Target, an N-acetyltransferase domain-containing protein: MKIEPSSVADIDCIFEFYDLAVAYQKTKFHKHWMGFDRKMVLNEITENRQWKIIIDDEVACVFAITFQDESIWKEKNADAAVYFHRIVTHPKFKGQHLVKRIVTWGLAFAKEKKLHYLRMDTWGDNIELIGYYQKCGFDFLGVITPEYKGLPKHYEGITLSLFQIKVEY

Starting nanobody, numbered sequentially: EVQLVESGGGLVQPGRSLTLSCAASGFTVSSVVTGWYRQAPGKQRELVAAIRGSIIIYADSVKGRFTISRDNAKNSIYLQMNSLRPEDTALYYCAAFLRKGGYSEDYWGQGTQVTVSS

The two are predicted to dock like this:
Amino acid sequence: MKIEPSSVADIDCIFEFYDLAVAYQKTKFHKHWMGFDRKMVLNEITENRQWKIIIDDEVACVFAITFQDESIWKEKNADAAVYFHRIVTHPKFKGQHLVKRIVTWGLAFAKEKKLHYLRMDTWGDNIELIGYYQKCGFDFLGVITPEYKGLPKHYEGITLSLFQIKVEY
Amino acid sequence: EVQLVESGGGLVQPGRSLTLSCAASGFTVSSVVTGWYRQAPGKQRELVAAIRGSIIIYADSVKGRFTISRDNAKNSIYLQMNSLRPEDTALYYCAAFLRKGGYSEDYWGQGTQVTVSS
């Protein structure tokens, strides 16, 4: 198993994962992703913020990172942190605890970068999902309703669950 | 103009098989996510199966009994339904989700009825 940055050659694979995640969300959750801008994902690749997990020469998971998330995290954005976004696992590799592997990788990554937190958010109305991330090592910080400003309009009224892990030195 | 036309529904006995077809026009089925959804009376519409590139997803309730496939030459997707049960009774929809800039345009067929009954 390898975790490495995505390249431009991976862009179509990343969107295949995103498209299937949207198809799943349309009937599994009340809310779903509306789609993603290709230029945004290309910028993430260029900035080494788009990542992939490879198992047996297959892409098993894709995820993105950022180092700022003021729109959601507000004053906590002043902390040195890495934020995980758009973690999508290939159906063939579900049940292999890949989020826990990302946490292990993320703790090492954050130590190297001298960051103090791993952070993520997800839809705020799924208790099973909250429990899942807690079992992966995240502290659940609560549910928020982010302000409409700084987010796409279709996010208005949406609740988010916030999670973090403090990096121990 | 994007169109999705389902066919192959009908009344069948439990344990039998049906094949649903969805003919697509106005887009290339291999370039987008396509799939089958179903809605029983009084229930929410649910995903049955979806395909994007080489990746396929199935609802747990149909895994092992249903198979989605794509024929790129005919620009069509299919749902092979084996070992049908009364709880598979529903209106079955073909769907495609096309990316347009930063959003998705959703297309649905009119649906084809599958009824599994003695």

All structures and binding outcomes here are computed predictions, not measurements.

## Mutant 1

Q: What does I57L, in the binder's CDR2, do?

A: Predicted affinity increases greatly, and this mutant becomes the baseline. Isoleucine lies against target L20, Y24 and P91, while leucine keeps only Y24 and P91. Its different branching may suit this hydrophobic patch, but the contacts alone do not explain the gain.

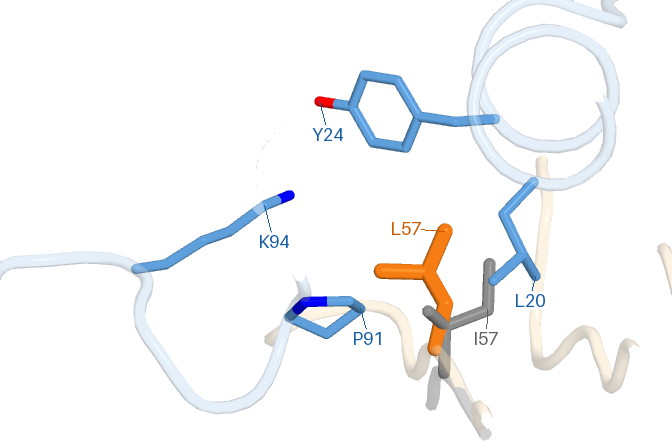
I57L beside target L20, Y24 and P91, with the old side chain gray, the new one orange and target residues blue. The close-ups each come from a single predicted structure, whose polar contacts are dashed; the text counts only contacts that most of the models share.

## Mutant 2

Q: How does the CDR2 pair I55V/L57W fare?

A: Predicted affinity decreases sharply, so the baseline stays. Binder I55 ordinarily meets target F17, L20, H90 and P91, with binder L57 alongside. The mutant cannot be placed reliably. Valine may underfill the patch, or tryptophan may crowd it.

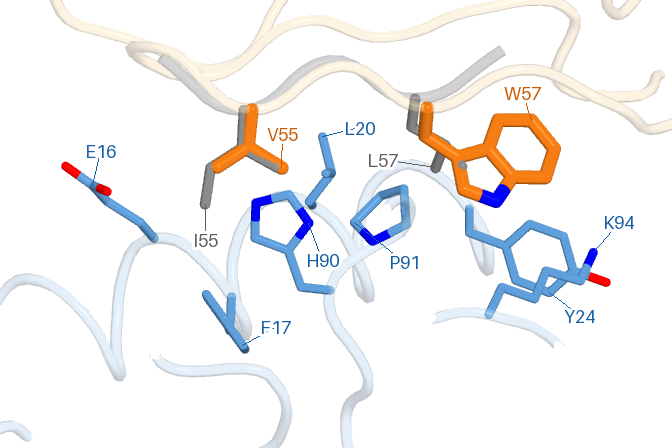
I55V/L57W with target F17, L20, Y24, H90 and P91.

## Mutant 3

Q: What follows from Y103F/S104N in CDR3?

A: Predicted affinity decreases, and the pair is dropped. Binder Y103 only grazes target M34 and G35, whereas phenylalanine rests against target M34 and P152. Asparagine retains the serine's backbone hydrogen bond to target M34. These contacts leave the loss unexplained.

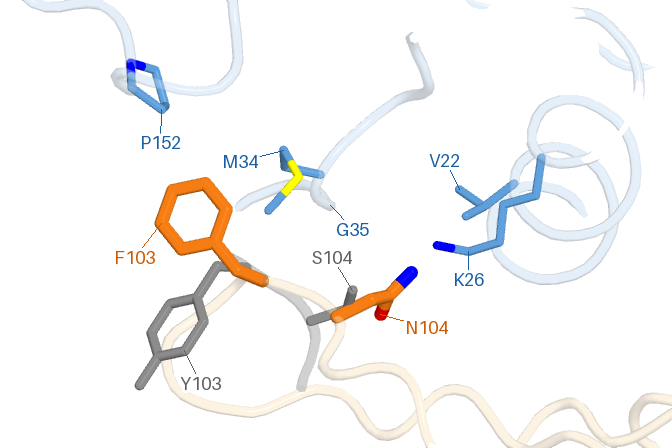
Y103F/S104N with target M34, G35 and P152.

## Mutant 4

Q: What happens with V33R/I56L, spanning CDR1 and CDR2?

A: There is a large decrease in predicted affinity, and neither substitution is kept. In the baseline, binder V33 sits against target D19, and binder I56 just brushes target P91. The mutant has no dependable pose. Arginine could complement an aspartate's charge, but may be too long for this spot against the helix.

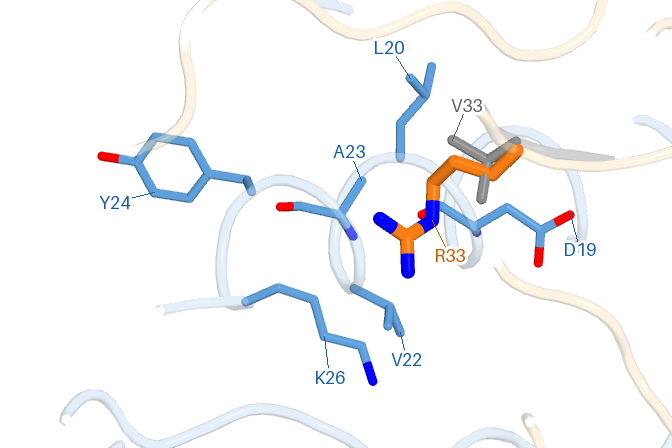
V33R laid onto the earlier design's pose, with target D19, L20, V22 and A23.

## Mutant 5

Q: What is the effect of S104L alone in CDR3?

A: Predicted affinity is essentially unchanged, so the baseline keeps serine. Leucine preserves the backbone bond to target M34 and reaches target D19 and V22, while binder R99 and G102 gain hydrogen bonds to the backbone of target F36. However, binder R52 loses its packing and salt bridge with target D19, which may cancel those gains.

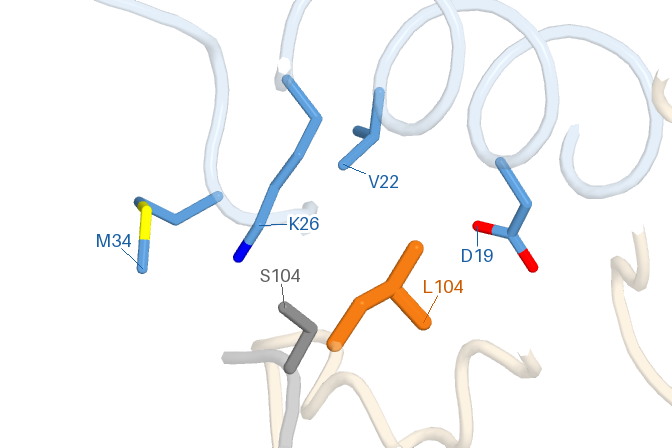
S104L with target D19, V22, K26 and M34.

## Mutant 6

Q: How about L98F/S104F, also in CDR3?

A: Predicted affinity increases, and both substitutions enter the baseline. Binder F104 gives up the backbone bond to target M34 and instead lies across target V22, M34 and G35. Binder R99 and G102 also engage target G35, and binder L57 reaches target L20.

Binder position 98 has no stable target contact before or after. The ring at 104 is thus the likelier contributor, although F98 could help shape the loop.

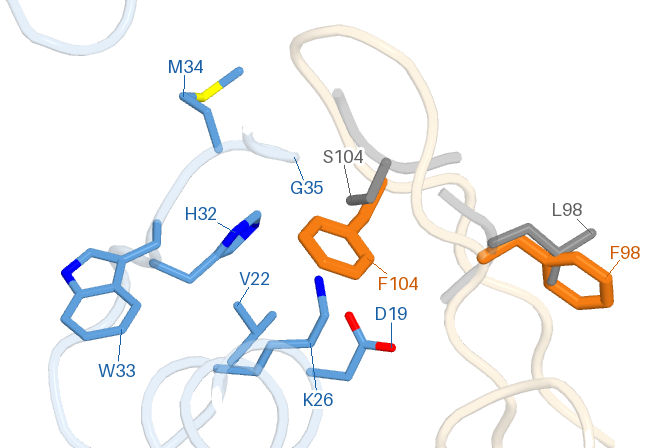
L98F/S104F with target V22, W33, M34 and G35.

## Mutant 7

Q: Where does the CDR3 pair F97V/G101Y lead?

A: Predicted affinity decreases steeply, and the baseline stands. Binder F97 covers target A23 and K26, but valine hardly reaches K26. Tyrosine at 101 finds target D37, where glycine only skimmed target G35. Binder framework residues Y37 and L47 lose their hydrogen bonds to target A23 and T27, respectively, suggesting that removing the ring unsettles the neighboring interface.

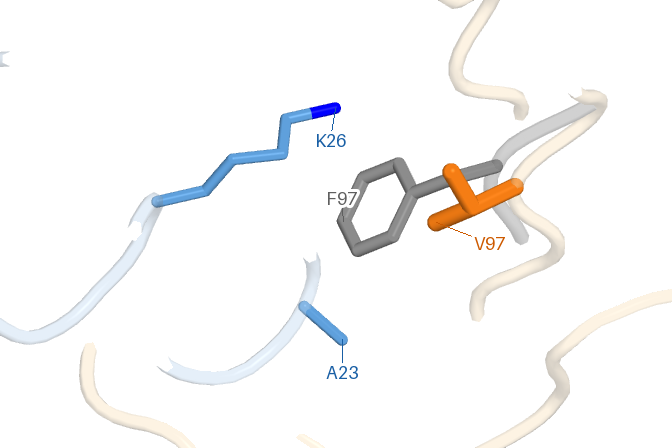
F97V with target A23 and K26.

## Mutant 8

Q: What comes of I51T/G53D in CDR2?

A: This pair decreases predicted affinity and is set aside. Binder position 51 stays in marginal contact with target L20. Binder D53 sits closer against target E16 than glycine did and forms a backbone hydrogen bond to it, but also brings like charges together. That repulsion, plus the loss of target L20 contact by binder V33 and L57, may outweigh new hydrogen bonds from binder positions 52 to 54.

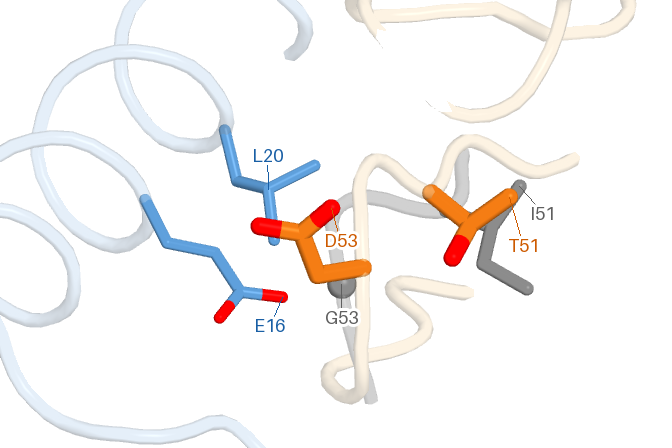
I51T/G53D with target E16 and L20.

## Mutant 9

Q: How does the binder respond to F97N/Y103L in CDR3?

A: Predicted affinity decreases greatly, leaving the baseline as it is. Asparagine retains only a trace of the ring's contact with target A23 and K26. Binder L103 settles against target M34, which tyrosine only grazed, while binder F104 loses that contact. The framework hydrogen bonds to target A23 and T27 vanish again. This points to a need for F97, though neither mutant isolates it.

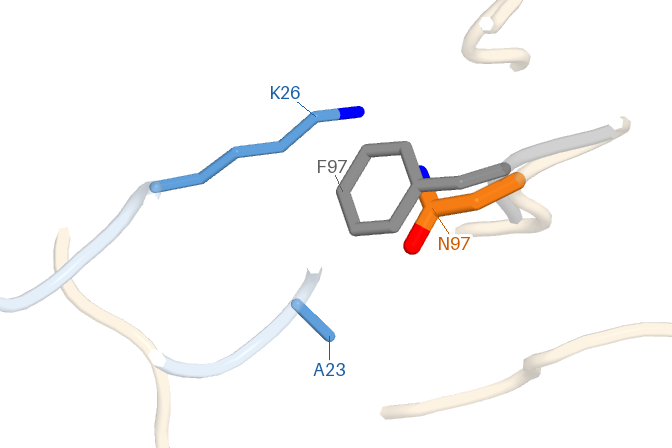
F97N with target A23 and K26.

## Mutant 10

Q: What do the tyrosines of I55Y/F97Y do in CDR2 and CDR3?

A: They bring a large decrease in predicted affinity and are not retained. Binder I55 normally occupies the patch around target F17 and L20, and binder F97 lies over target A23 and K26. The mutant's placement is too uncertain to assign contacts. Extra bulk or a poorly accommodated hydroxyl at either site could be responsible.

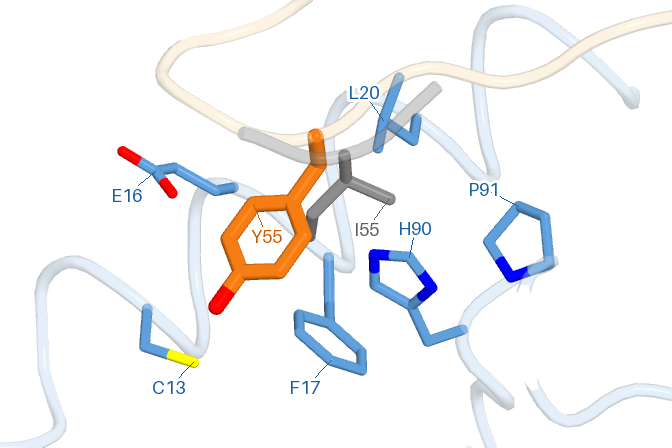
I55Y with target F17, L20, H90 and P91.

## Mutant 11

Q: What results from K100R/E105D in CDR3?

A: Predicted affinity holds about level, and the baseline is unchanged. Either basic residue at binder position 100 only skims target G35, and neither acid at 105 makes lasting target contact. Swaps that preserve charge appear to be tolerated at these peripheral sites.

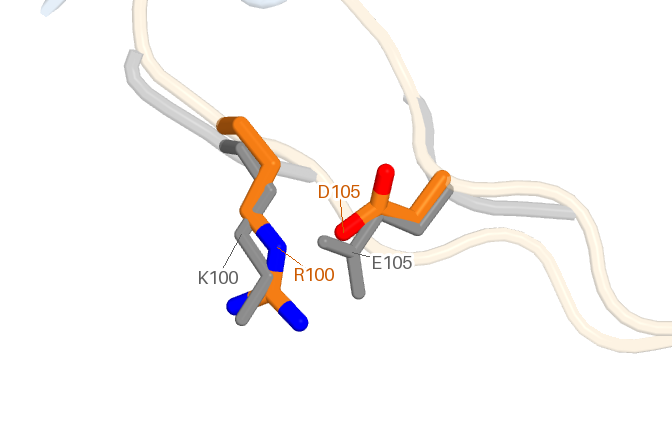
K100R/E105D, with no target residue close enough to be drawn.

## Mutant 12

Q: How does I55L/F104Y, across CDR2 and CDR3, compare?

A: Predicted affinity increases, making this the new baseline. Binder L55 keeps target F17, L20 and H90, trading P91 for E16. Binder Y104 retains the ring's contacts with target V22, M34 and G35, and adds packing and a hydrogen bond with target D19. Binder V33 loses touch with target L20. A hydroxyl suits the nearby aspartate, but either substitution could account for the gain.

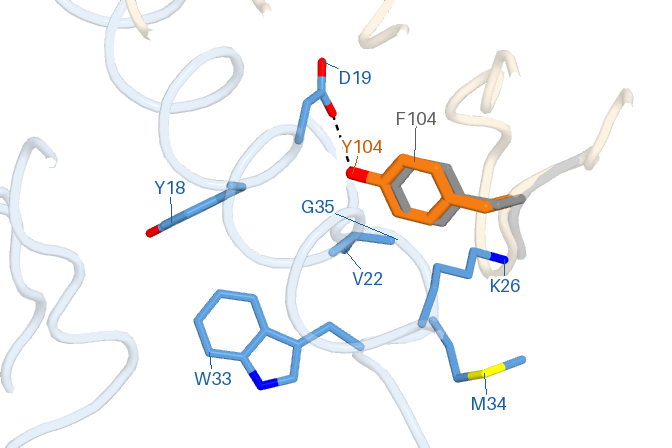
F104Y with target D19, V22, M34 and G35.

## Mutant 13

Q: What if CDR3 carries R99Y/D106N?

A: Predicted affinity decreases sharply, so both charged residues stay. Binder R99 touches target F15 and forms a salt bridge with target D19, while tyrosine engages target G35 and F36 instead. Asparagine turns the salt bridge from binder D106 to target K26 into a hydrogen bond. The neutral contacts probably fail to replace the lost charge pairing.

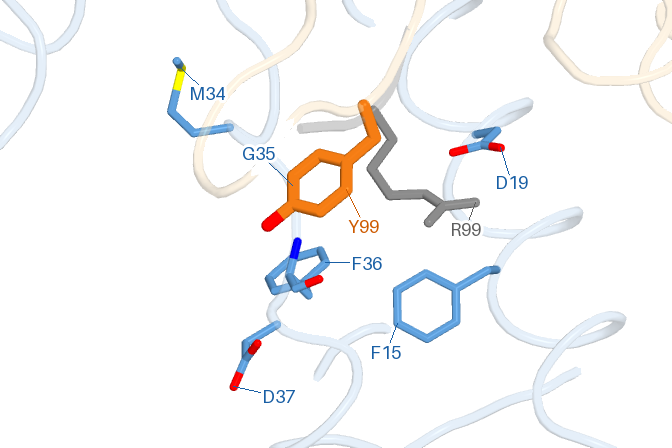
R99Y with target F15, D19, G35 and F36.

## Mutant 14

Q: What is the outcome of V33R/Y103W, in CDR1 and CDR3?

A: A large decrease in predicted affinity rules the pair out. In the baseline, binder V33 meets target D19, and binder Y103 now shares a backbone hydrogen bond with target M34. No trustworthy arrangement emerges for the mutant. Both mutants containing V33R behave this way, which casts suspicion on arginine, although it is never tested alone.

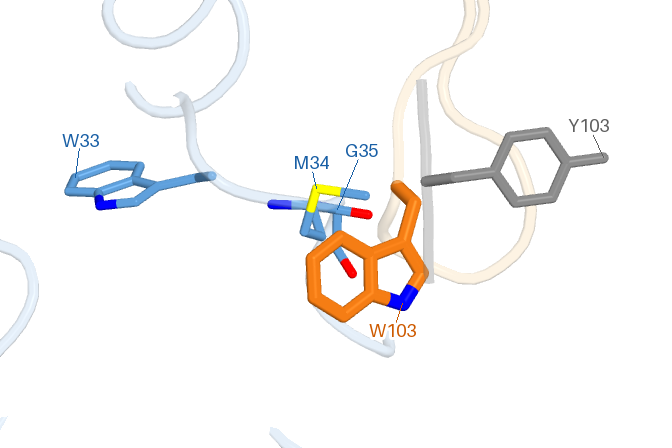
Y103W laid onto the earlier design's pose, with target W33, M34 and G35.

## Mutant 15

Q: What does L55F/Y103L do in CDR2 and CDR3?

A: Predicted affinity decreases greatly, and the baseline remains. Phenylalanine touches target E16, F17, L20 and H90, just as leucine does. Binder position 103 exchanges its backbone bond with target M34 for packing, while binder G102 and Y104 gain backbone bonds to target F36 and M34, respectively. The contacts do not explain so large a loss, though crowding at 55 is possible.

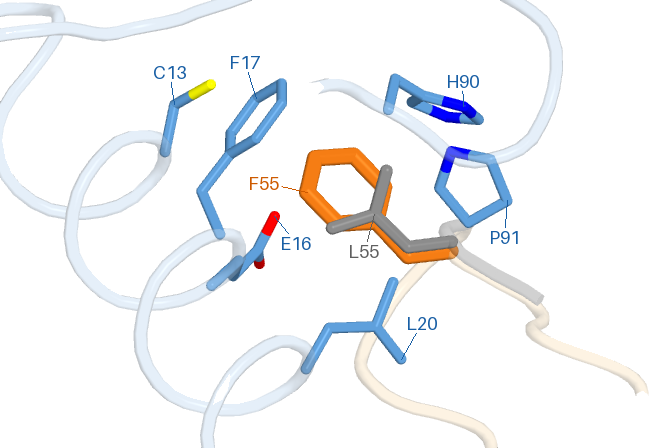
L55F with target E16, F17, L20 and H90.

## What the target wants

The best design overall is mutant 12, which carries I55L/I57L/L98F/S104Y relative to the start and has much higher predicted affinity.

Its sequence: EVQLVESGGGLVQPGRSLTLSCAASGFTVSSVVTGWYRQAPGKQRELVAAIRGSLILYADSVKGRFTISRDNAKNSIYLQMNSLRPEDTALYYCAAFFRKGGYYEDYWGQGTQVTVSS

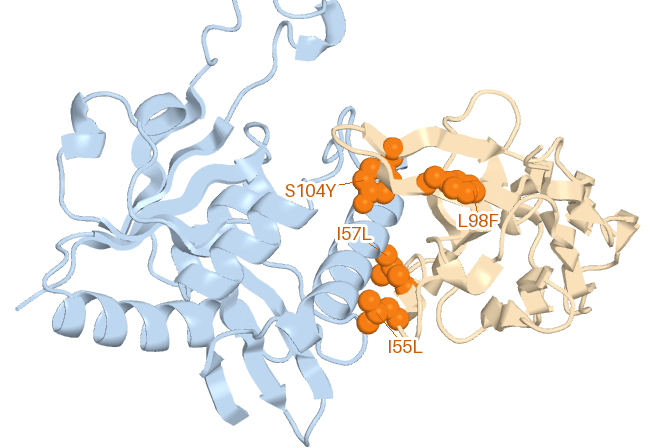
The final complex, with the target pale blue, the binder pale orange and the side chains that differ from the start as orange spheres.

The predictions favor medium-sized aliphatic side chains in CDR2, facing target F17, L20, Y24, H90 and P91. Leucine at binder position 57 has the clearest support, since it helps on its own, and leucine also suits 55. In CDR3, they favor phenylalanine at 97, over target A23 and K26, and tyrosine at 104, spanning target D19, V22, M34 and G35.

Complementary charges accompany this packing in the model: binder R52 pairs with target E16 and D19, binder R99 with target D19, and binder D106 with target K26. Binder V33, Y37 and L47 line the same target helix, while the backbone of binder G102 and Y103 bonds to the target loop at G35 and M34.

Judging from paired substitutions, the predictions favor avoiding arginine at binder position 33, an acid at 53, aromatic bulk at 55 or 57, replacement of F97 or Y103, and joint removal of the charges at 99 and 106.